# A nanobody against the helix and strand of an MPN domain

An aspartate on a helix was the most distinctive residue of this site, surrounded in the starting model by aromatic, aliphatic and basic side chains of a nanobody. It belonged to the target, an MPN domain-containing protein from the TACK group of archaea. All structures and binding changes described here were computed, not measured.

Target sequence: MTLPRHIPVRIREDLVKLMLQIAKNAHPRECILLLRGEKKRDGIYVEEVLIPPMPIVDEYSAIFNPYLLPMDFSIIGLFHSHPSGDLHPSIEDLNHFYGMIMMIAAYPYESEADIAVFNSKGEKLQLYVL

Starting nanobody: QVQLQESGGGLVQPGGSLRLSCAASGSTSSINAMGWYRQDPGKGRELVALIFSDGDTYYAGSVKGRFTISRDNAKNTVYLEMSSLKPEDTAVYYCNAFRLTASGVIKKFWGQGTQVTVSS

The predicted pose of the binder on its target:
Amino acid sequence: MTLPRHIPVRIREDLVKLMLQIAKNAHPRECILLLRGEKKRDGIYVEEVLIPPMPIVDEYSAIFNPYLLPMDFSIIGLFHSHPSGDLHPSIEDLNHFYGMIMMIAAYPYESEADIAVFNSKGEKLQLYVL
Amino acid sequence: QVQLQESGGGLVQPGGSLRLSCAASGSTSSINAMGWYRQDPGKGRELVALIFSDGDTYYAGSVKGRFTISRDNAKNTVYLEMSSLKPEDTAVYYCNAFRLTASGVIKKFWGQGTQVTVSS
Repeated sequence: MTLPRHIPVRIREDLVKLMLQIAKNAHPRECILLLRGEKKRDGIYVEEVLIPPMPIVDEYSAIFNPYLLPMDFSIIGLFHSHPSGDLHPSIEDLNHFYGMIMMIAAYPYESEADIAVFNSKGEKLQLYVL
Repeated sequence: QVQLQESGGGLVQPGGSLRLSCAASGSTSSINAMGWYRQDPGKGRELVALIFSDGDTYYAGSVKGRFTISRDNAKNTVYLEMSSLKPEDTAVYYCNAFRLTASGVIKKFWGQGTQVTVSS
């Protein structure tokens, strides 16, 4: 399902800092995290991150095997990092879209300016850091 | 799992200093970050400071320049050095840890809190 462009995505500041730090520590390798949370009446809430089992990663791609996930319908999307510094999803990223949202962080992973969230069409959503 | 024990809270005059300690025990090998939050009555917990496993730190704007977070890896202990304390710093201070669990989820774990009161 494609979320409308105006739907807010909400995430606490400490989780943003944690995700950016994880991406920074993986650099120059791309990293991938699963996003746990829920859709509420006032938006999508990102509450926790999960390290996917046995991910395949390099500098330009990250994938995981969804058949290794426990049954957990609280997974609402993916986060992955772009060592290139490009804060836009590639065609390949969109082909591997999972859940309701895709979050991308881009080098240098230093601030909220280096993270963005997208729907399944690659359209940027509004991110509110709480 | 992981247990967090805060200490070092108390009553201090404005302009004074305190050092909070948070000792982590149990399953500590996969802690990604530790930090301090504070809570006023009737409000949610506010992030104060974080320290990551690589030593990088983050501070809330309201405490930057006055508070310093540090870690002693040998003791699995995190410290918050608070200086130039103001009445608005009065709160219960909670230690927190982000830990990678066996299921792969990075979860937050909390201590029981320590009271800091800044009053003349």

Residues are numbered sequentially along each chain, not by an antibody scheme. The aspartate, target Asp14, met binder Tyr37, Leu47, Leu50, Phe98 and Lys108. The binder's CDR2 lay along the same helix, while CDR3 paired its backbone with a neighbouring target strand and the loop beyond it. Each trial mutated the parent sequence, meaning the best design up to that point.

## 1. I106G

I106G was likely to be highly detrimental to binding relative to the parent sequence. In CDR3, Ile106 had rested against target Leu18 and Val49 and formed a main-chain hydrogen bond with Val49. The variant could not be placed reliably on the target. Glycine can make the same hydrogen bond, so the probable causes were lost hydrophobic bulk and a looser backbone.

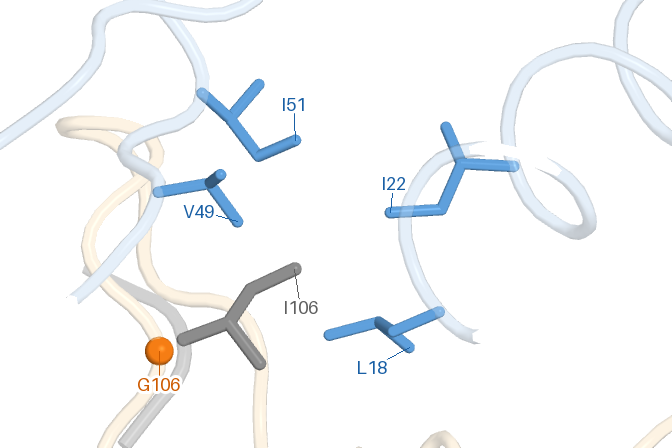
I106G overlaid on the parent pose, with the old residue in gray, the new in orange, and target Leu18, Ile22, Val49 and Ile51 in blue. Dashes in these pictures mark polar contacts in a single prediction; the text goes by what most predictions agree on, which may be fewer bonds.

## 2. F52L

The prediction for F52L was, in short, much worse binding. The ring of CDR2 Phe52 had covered Lys17, Leu18 and Gln21 on the target helix, and with leucine no dependable complex emerged. Leucine is also hydrophobic, which suggested that the breadth and flatness of the ring mattered.

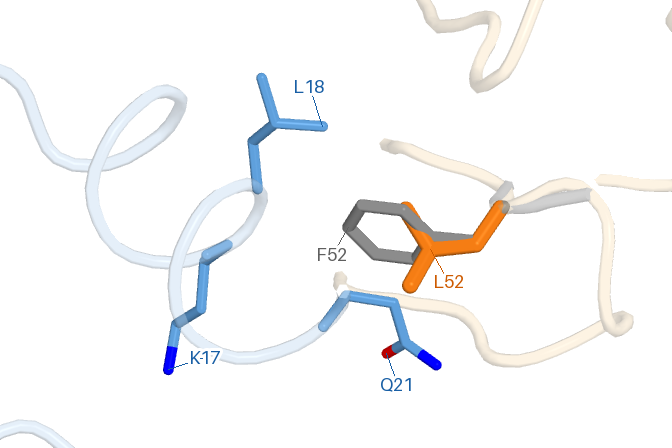
F52L overlaid on the parent pose, with target Lys17, Leu18 and Gln21.

## 3. Y58R

With Y58R in place, the modelled binder fell far short of the parent sequence. Tyr58 of CDR2 had hydrogen-bonded to target Glu13 and lain against both Glu13 and Lys17. Arginine could in principle pair with the glutamate, but it would also bring positive charge near the lysine and remove the ring. Either might have hurt, although the variant's placement was too uncertain to tell.

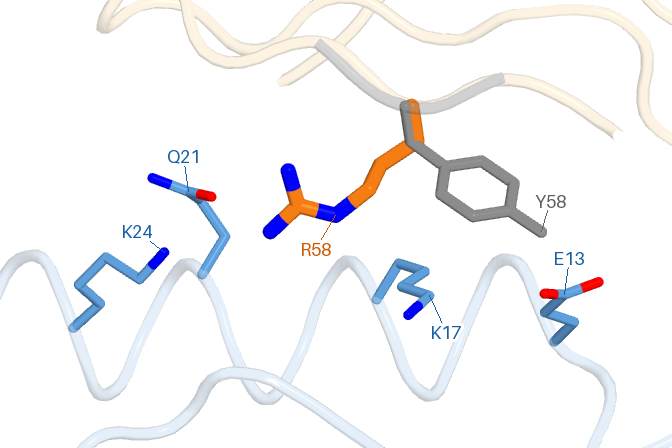
Y58R overlaid on the parent pose, with target Glu13, Lys17, Gln21 and Lys24.

## 4. F98S

Introducing F98S was predicted to lower binding sharply. Phe98 of CDR3 had pressed against target Asp14 and Leu18, a helical turn apart. The serine variant found no well-defined binding mode, plausibly because a small hydroxyl side chain could neither span that distance nor shield the leucine from water.

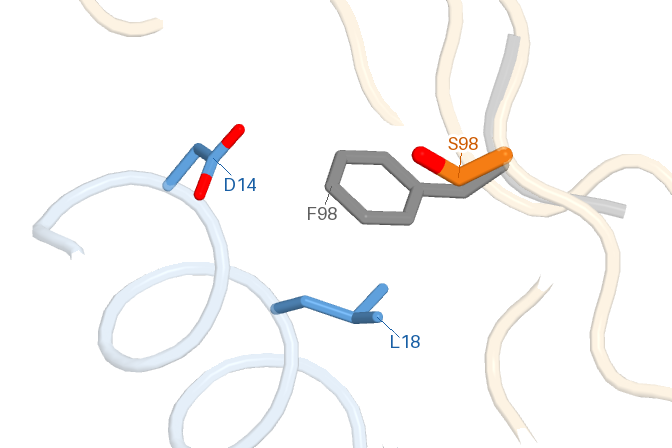
F98S overlaid on the parent pose, with target Asp14 and Leu18.

## 5. F52L/D54L

Computed binding by the F52L/D54L variant trailed far behind that of the parent sequence. The mutations removed the CDR2 ring over target Lys17, Leu18 and Gln21, along with the hydrogen bond between binder Asp54 and target Gln21. No trustworthy arrangement resulted. F52L had already been very damaging alone, so this trial showed only that leucine at position 54 did not rescue it.

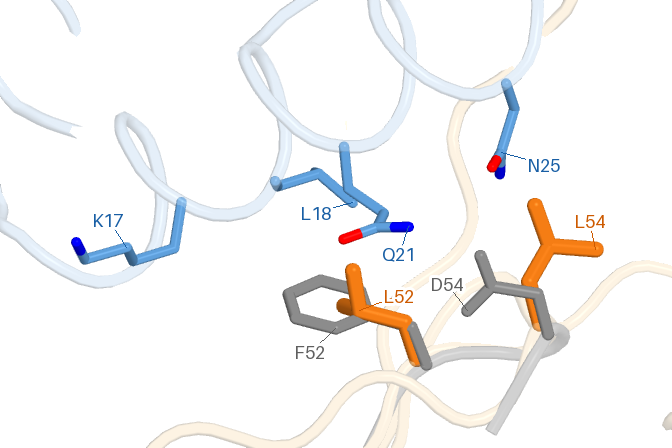
F52L/D54L overlaid on the parent pose, with target Lys17, Leu18, Gln21 and Asn25.

## 6. G104D

G104D was expected to be severely detrimental relative to the parent sequence. Gly104 of CDR3 had shared a backbone hydrogen bond with Ile51 in the target loop, and the variant's position was left unresolved. Glycine takes little room and adopts backbone angles that strain other residues. Aspartate may have distorted the turn or put charge too near a nonpolar surface.

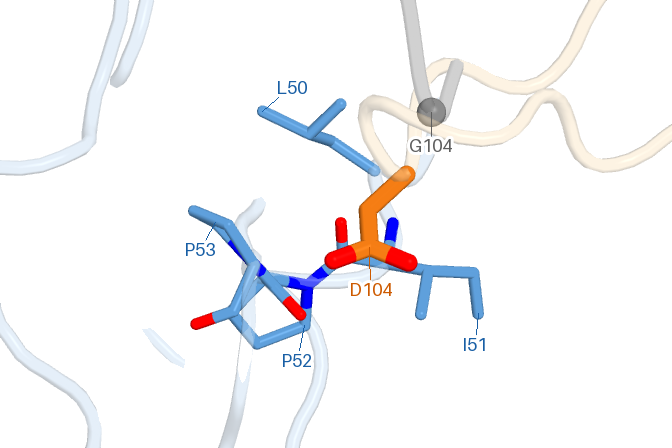
G104D overlaid on the parent pose, with target Leu50, Ile51, Pro52 and Pro53.

## 7. D54N

For D54N, the forecast came down to much weaker binding. Binder Asp54 had hydrogen-bonded to target Gln21, whereas the asparagine variant yielded no reliable interface. Asparagine is similar in size and can also bond to glutamine, so that contact did not explain the loss. The negative charge may have mattered beside a target helix bearing Lys17 and Lys24.

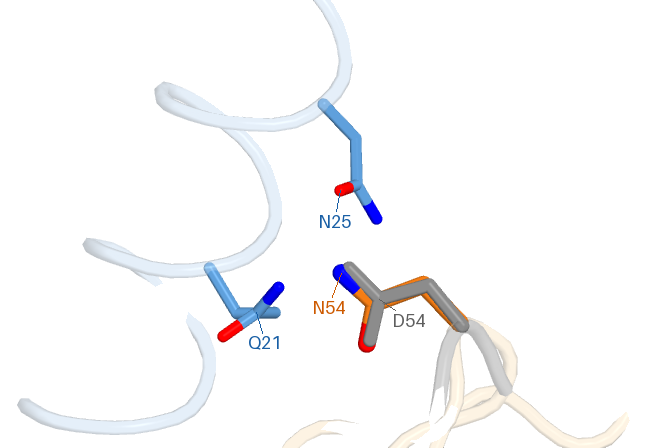
D54N overlaid on the parent pose, with target Gln21 and Asn25.

## 8. I106M

Carrying I106M, the binder greatly underperformed the parent sequence in the prediction. Methionine offered hydrophobic bulk where Ile106 had met target Leu18 and Val49, yet no convincing complex formed. Taken with the glycine result, this suggested a need for isoleucine's compact, branched shape, which a flexible linear chain lacks.

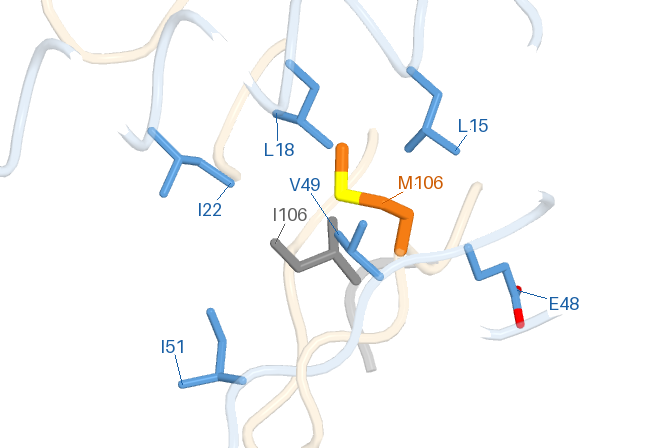
I106M overlaid on the parent pose, with target Leu15, Leu18, Ile22, Glu48, Val49 and Ile51.

## 9. S30G/R99A

Introducing S30G/R99A raised predicted binding. Neither position 30 in CDR1 nor position 99 in CDR3 touched the target consistently, before or after, so contacts did not account for the gain. An indirect effect on loop shape was possible, since position 99 lay between the binder's contact residues Phe98 and Leu100. Neither mutation could be credited alone, and both were carried into the new parent sequence.

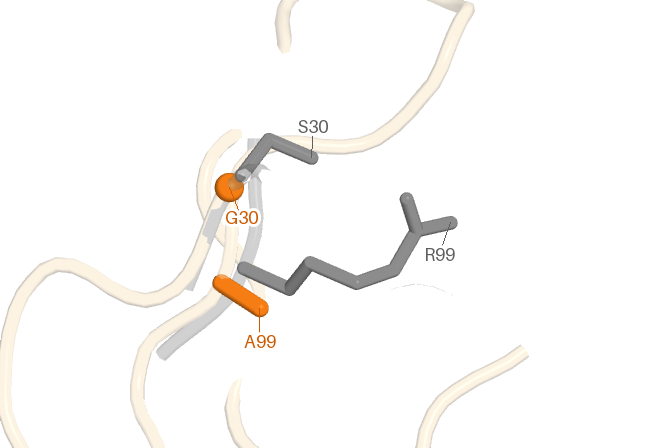
S30G/R99A, with no target residue near enough to be drawn.

## 10. I106L

Modelled binding by the I106L variant fell far below that of the new parent sequence. The contacts of Ile106 with target Leu18 and Val49 gave way to an uncertain placement, although leucine merely moves the branch one carbon outward. Branching at the β-carbon favors an extended backbone, and glycine, methionine and leucine all lack it. Isoleucine may therefore have supported the strand pairing as well as fitting the surface.

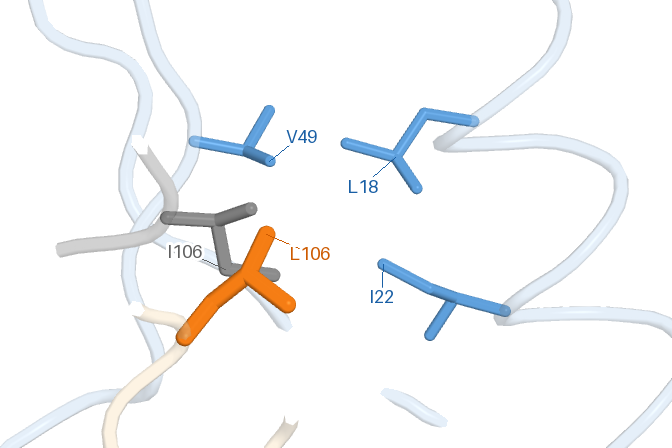
I106L, with target Leu18, Ile22 and Val49.

## 11. G104E

G104E was likely to be strongly detrimental to binding compared with the parent sequence. Binder Glu104 kept the backbone hydrogen bond to target Ile51 and even leaned against that residue, but neighbouring Val105 lost its contact with target Arg36. An added contact thus did not guarantee a gain. As with aspartate, backbone strain or poorly placed charge could have been responsible, and these acidic replacements could not distinguish the two.

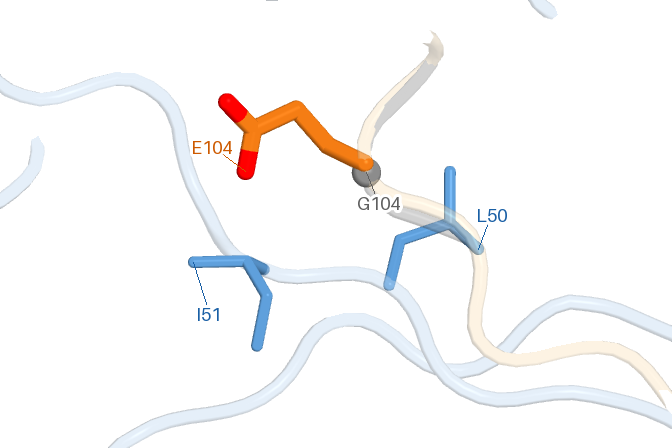
G104E, with target Leu50 and Ile51.

## 12. F52I

The computed verdict on F52I was much poorer binding. Without the ring of binder Phe52 over target Lys17, Leu18 and Gln21, the nanobody again had no settled orientation. Leucine and isoleucine had now fared alike, strengthening the inference that this stretch of helix suited an aromatic face better than a smaller aliphatic group.

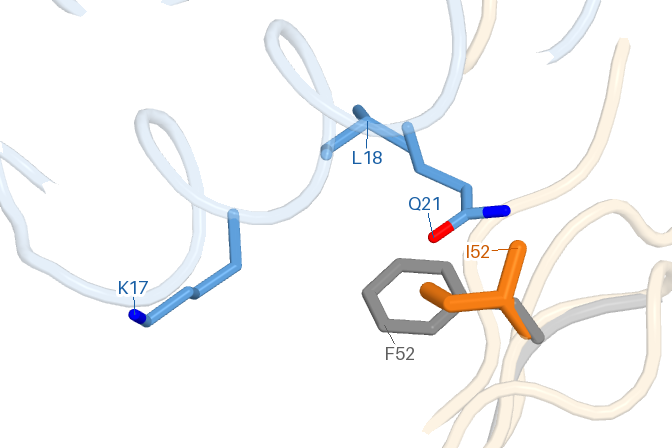
F52I overlaid on the parent pose, with target Lys17, Leu18 and Gln21.

## 13. L50H/L100I

With L50H/L100I in place, the binder was predicted to perform far worse than the parent sequence. Binder Leu50 in CDR2 had touched target Asp14, and Leu100 in CDR3 had touched target Ile51. The new contacts could not be assigned with confidence. Histidine added polarity at one site and isoleucine changed the branching at the other, so the damage could have come from either or both.

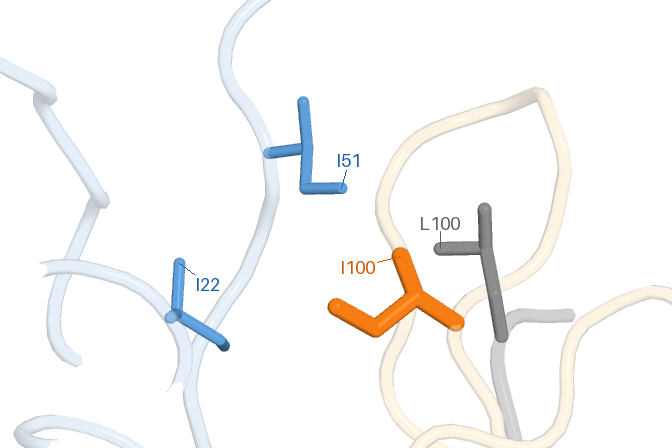
L100I overlaid on the parent pose, with target Ile22 and Ile51.

## 14. K108R

Introducing K108R was expected to strengthen binding. Lys108 of CDR3 had formed a salt bridge with target Asp14 while lying near the like charge of target Arg12. Arginine kept both features and added a hydrogen bond to the backbone of target Glu47. Its broad guanidinium group probably helped by engaging helix and strand together.

Packing also spread elsewhere: binder Leu47 reached target Glu13, binder Leu50 reached target Lys17, and binder Phe98 reached target Leu15. The mutation joined S30G/R99A in the parent sequence.

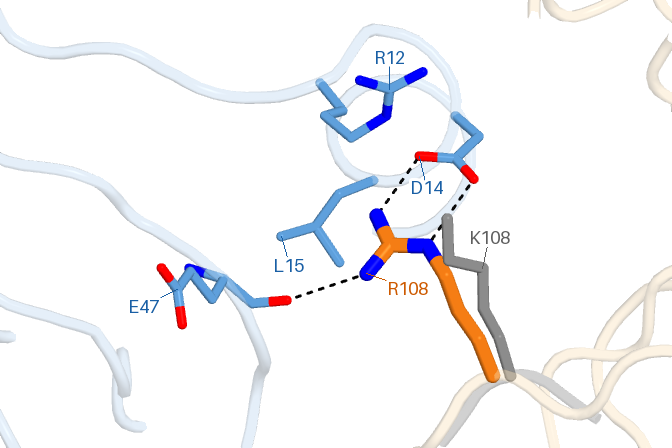
K108R, with target Arg12, Asp14, Leu15 and Glu47.

## 15. M34V

Predicted binding by the M34V variant surpassed that of the parent sequence. Neither methionine nor valine at this CDR1 position made a persistent target contact, so the interface offered no direct explanation. This side chain usually points into the nanobody core, where valine might have altered the support for nearby loops. The mutation was kept.

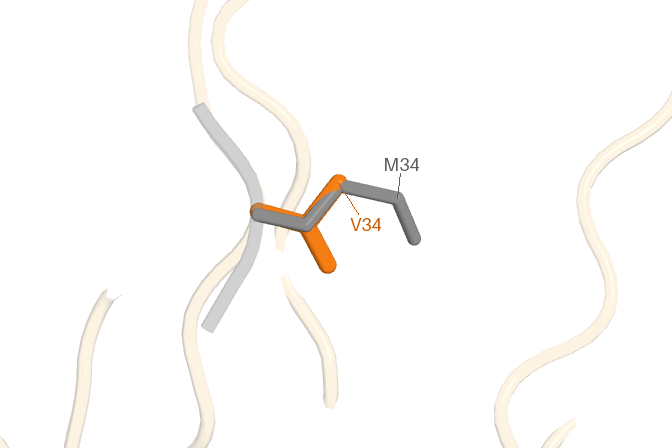
M34V, with no target residue near enough to be drawn.

## The resulting design

The best design carried S30G/M34V/R99A/K108R. It was predicted to bind far better than the starting nanobody, and its interface was modelled with confidence.

Final nanobody: QVQLQESGGGLVQPGGSLRLSCAASGSTSGINAVGWYRQDPGKGRELVALIFSDGDTYYAGSVKGRFTISRDNAKNTVYLEMSSLKPEDTAVYYCNAFALTASGVIKRFWGQGTQVTVSS

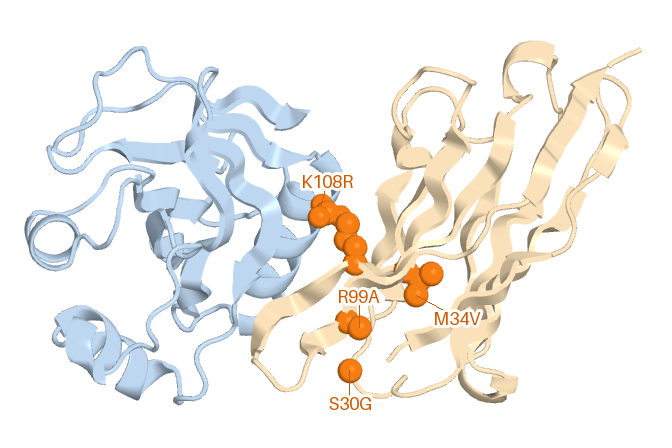
The whole final complex, with the target in pale blue, the binder in pale orange, and side chains that differ from the start as orange spheres.

## What this target wants from a binder

Along the target helix, the predictions favored aromatic side chains at binder positions 52, 58 and 98, and aspartate at 54 facing target Gln21. At binder position 108 they preferred arginine to lysine, linking target Asp14 with the backbone of Glu47. Binder Tyr37 and Asp56 also hydrogen-bonded to the helix, and Lys107 paired with target Glu48 on the strand, but these were never varied.

Along the target strand and loop, the predictions favored backbone pairing through binder Gly104 and Ile106, with the isoleucine side chain against target Leu18, Val49 and Ile51 in the final model. Away from the interface, they favored S30G/R99A as a pair and valine at 34.

The changes to avoid, by these predictions, were aliphatic replacements at binder position 52, arginine at 58, serine at 98, acidic residues at 104, glycine or methionine at 106, and the L50H/L100I pair. Even D54N and I106L carried large computed penalties, so chemical similarity alone was a poor guide at this site.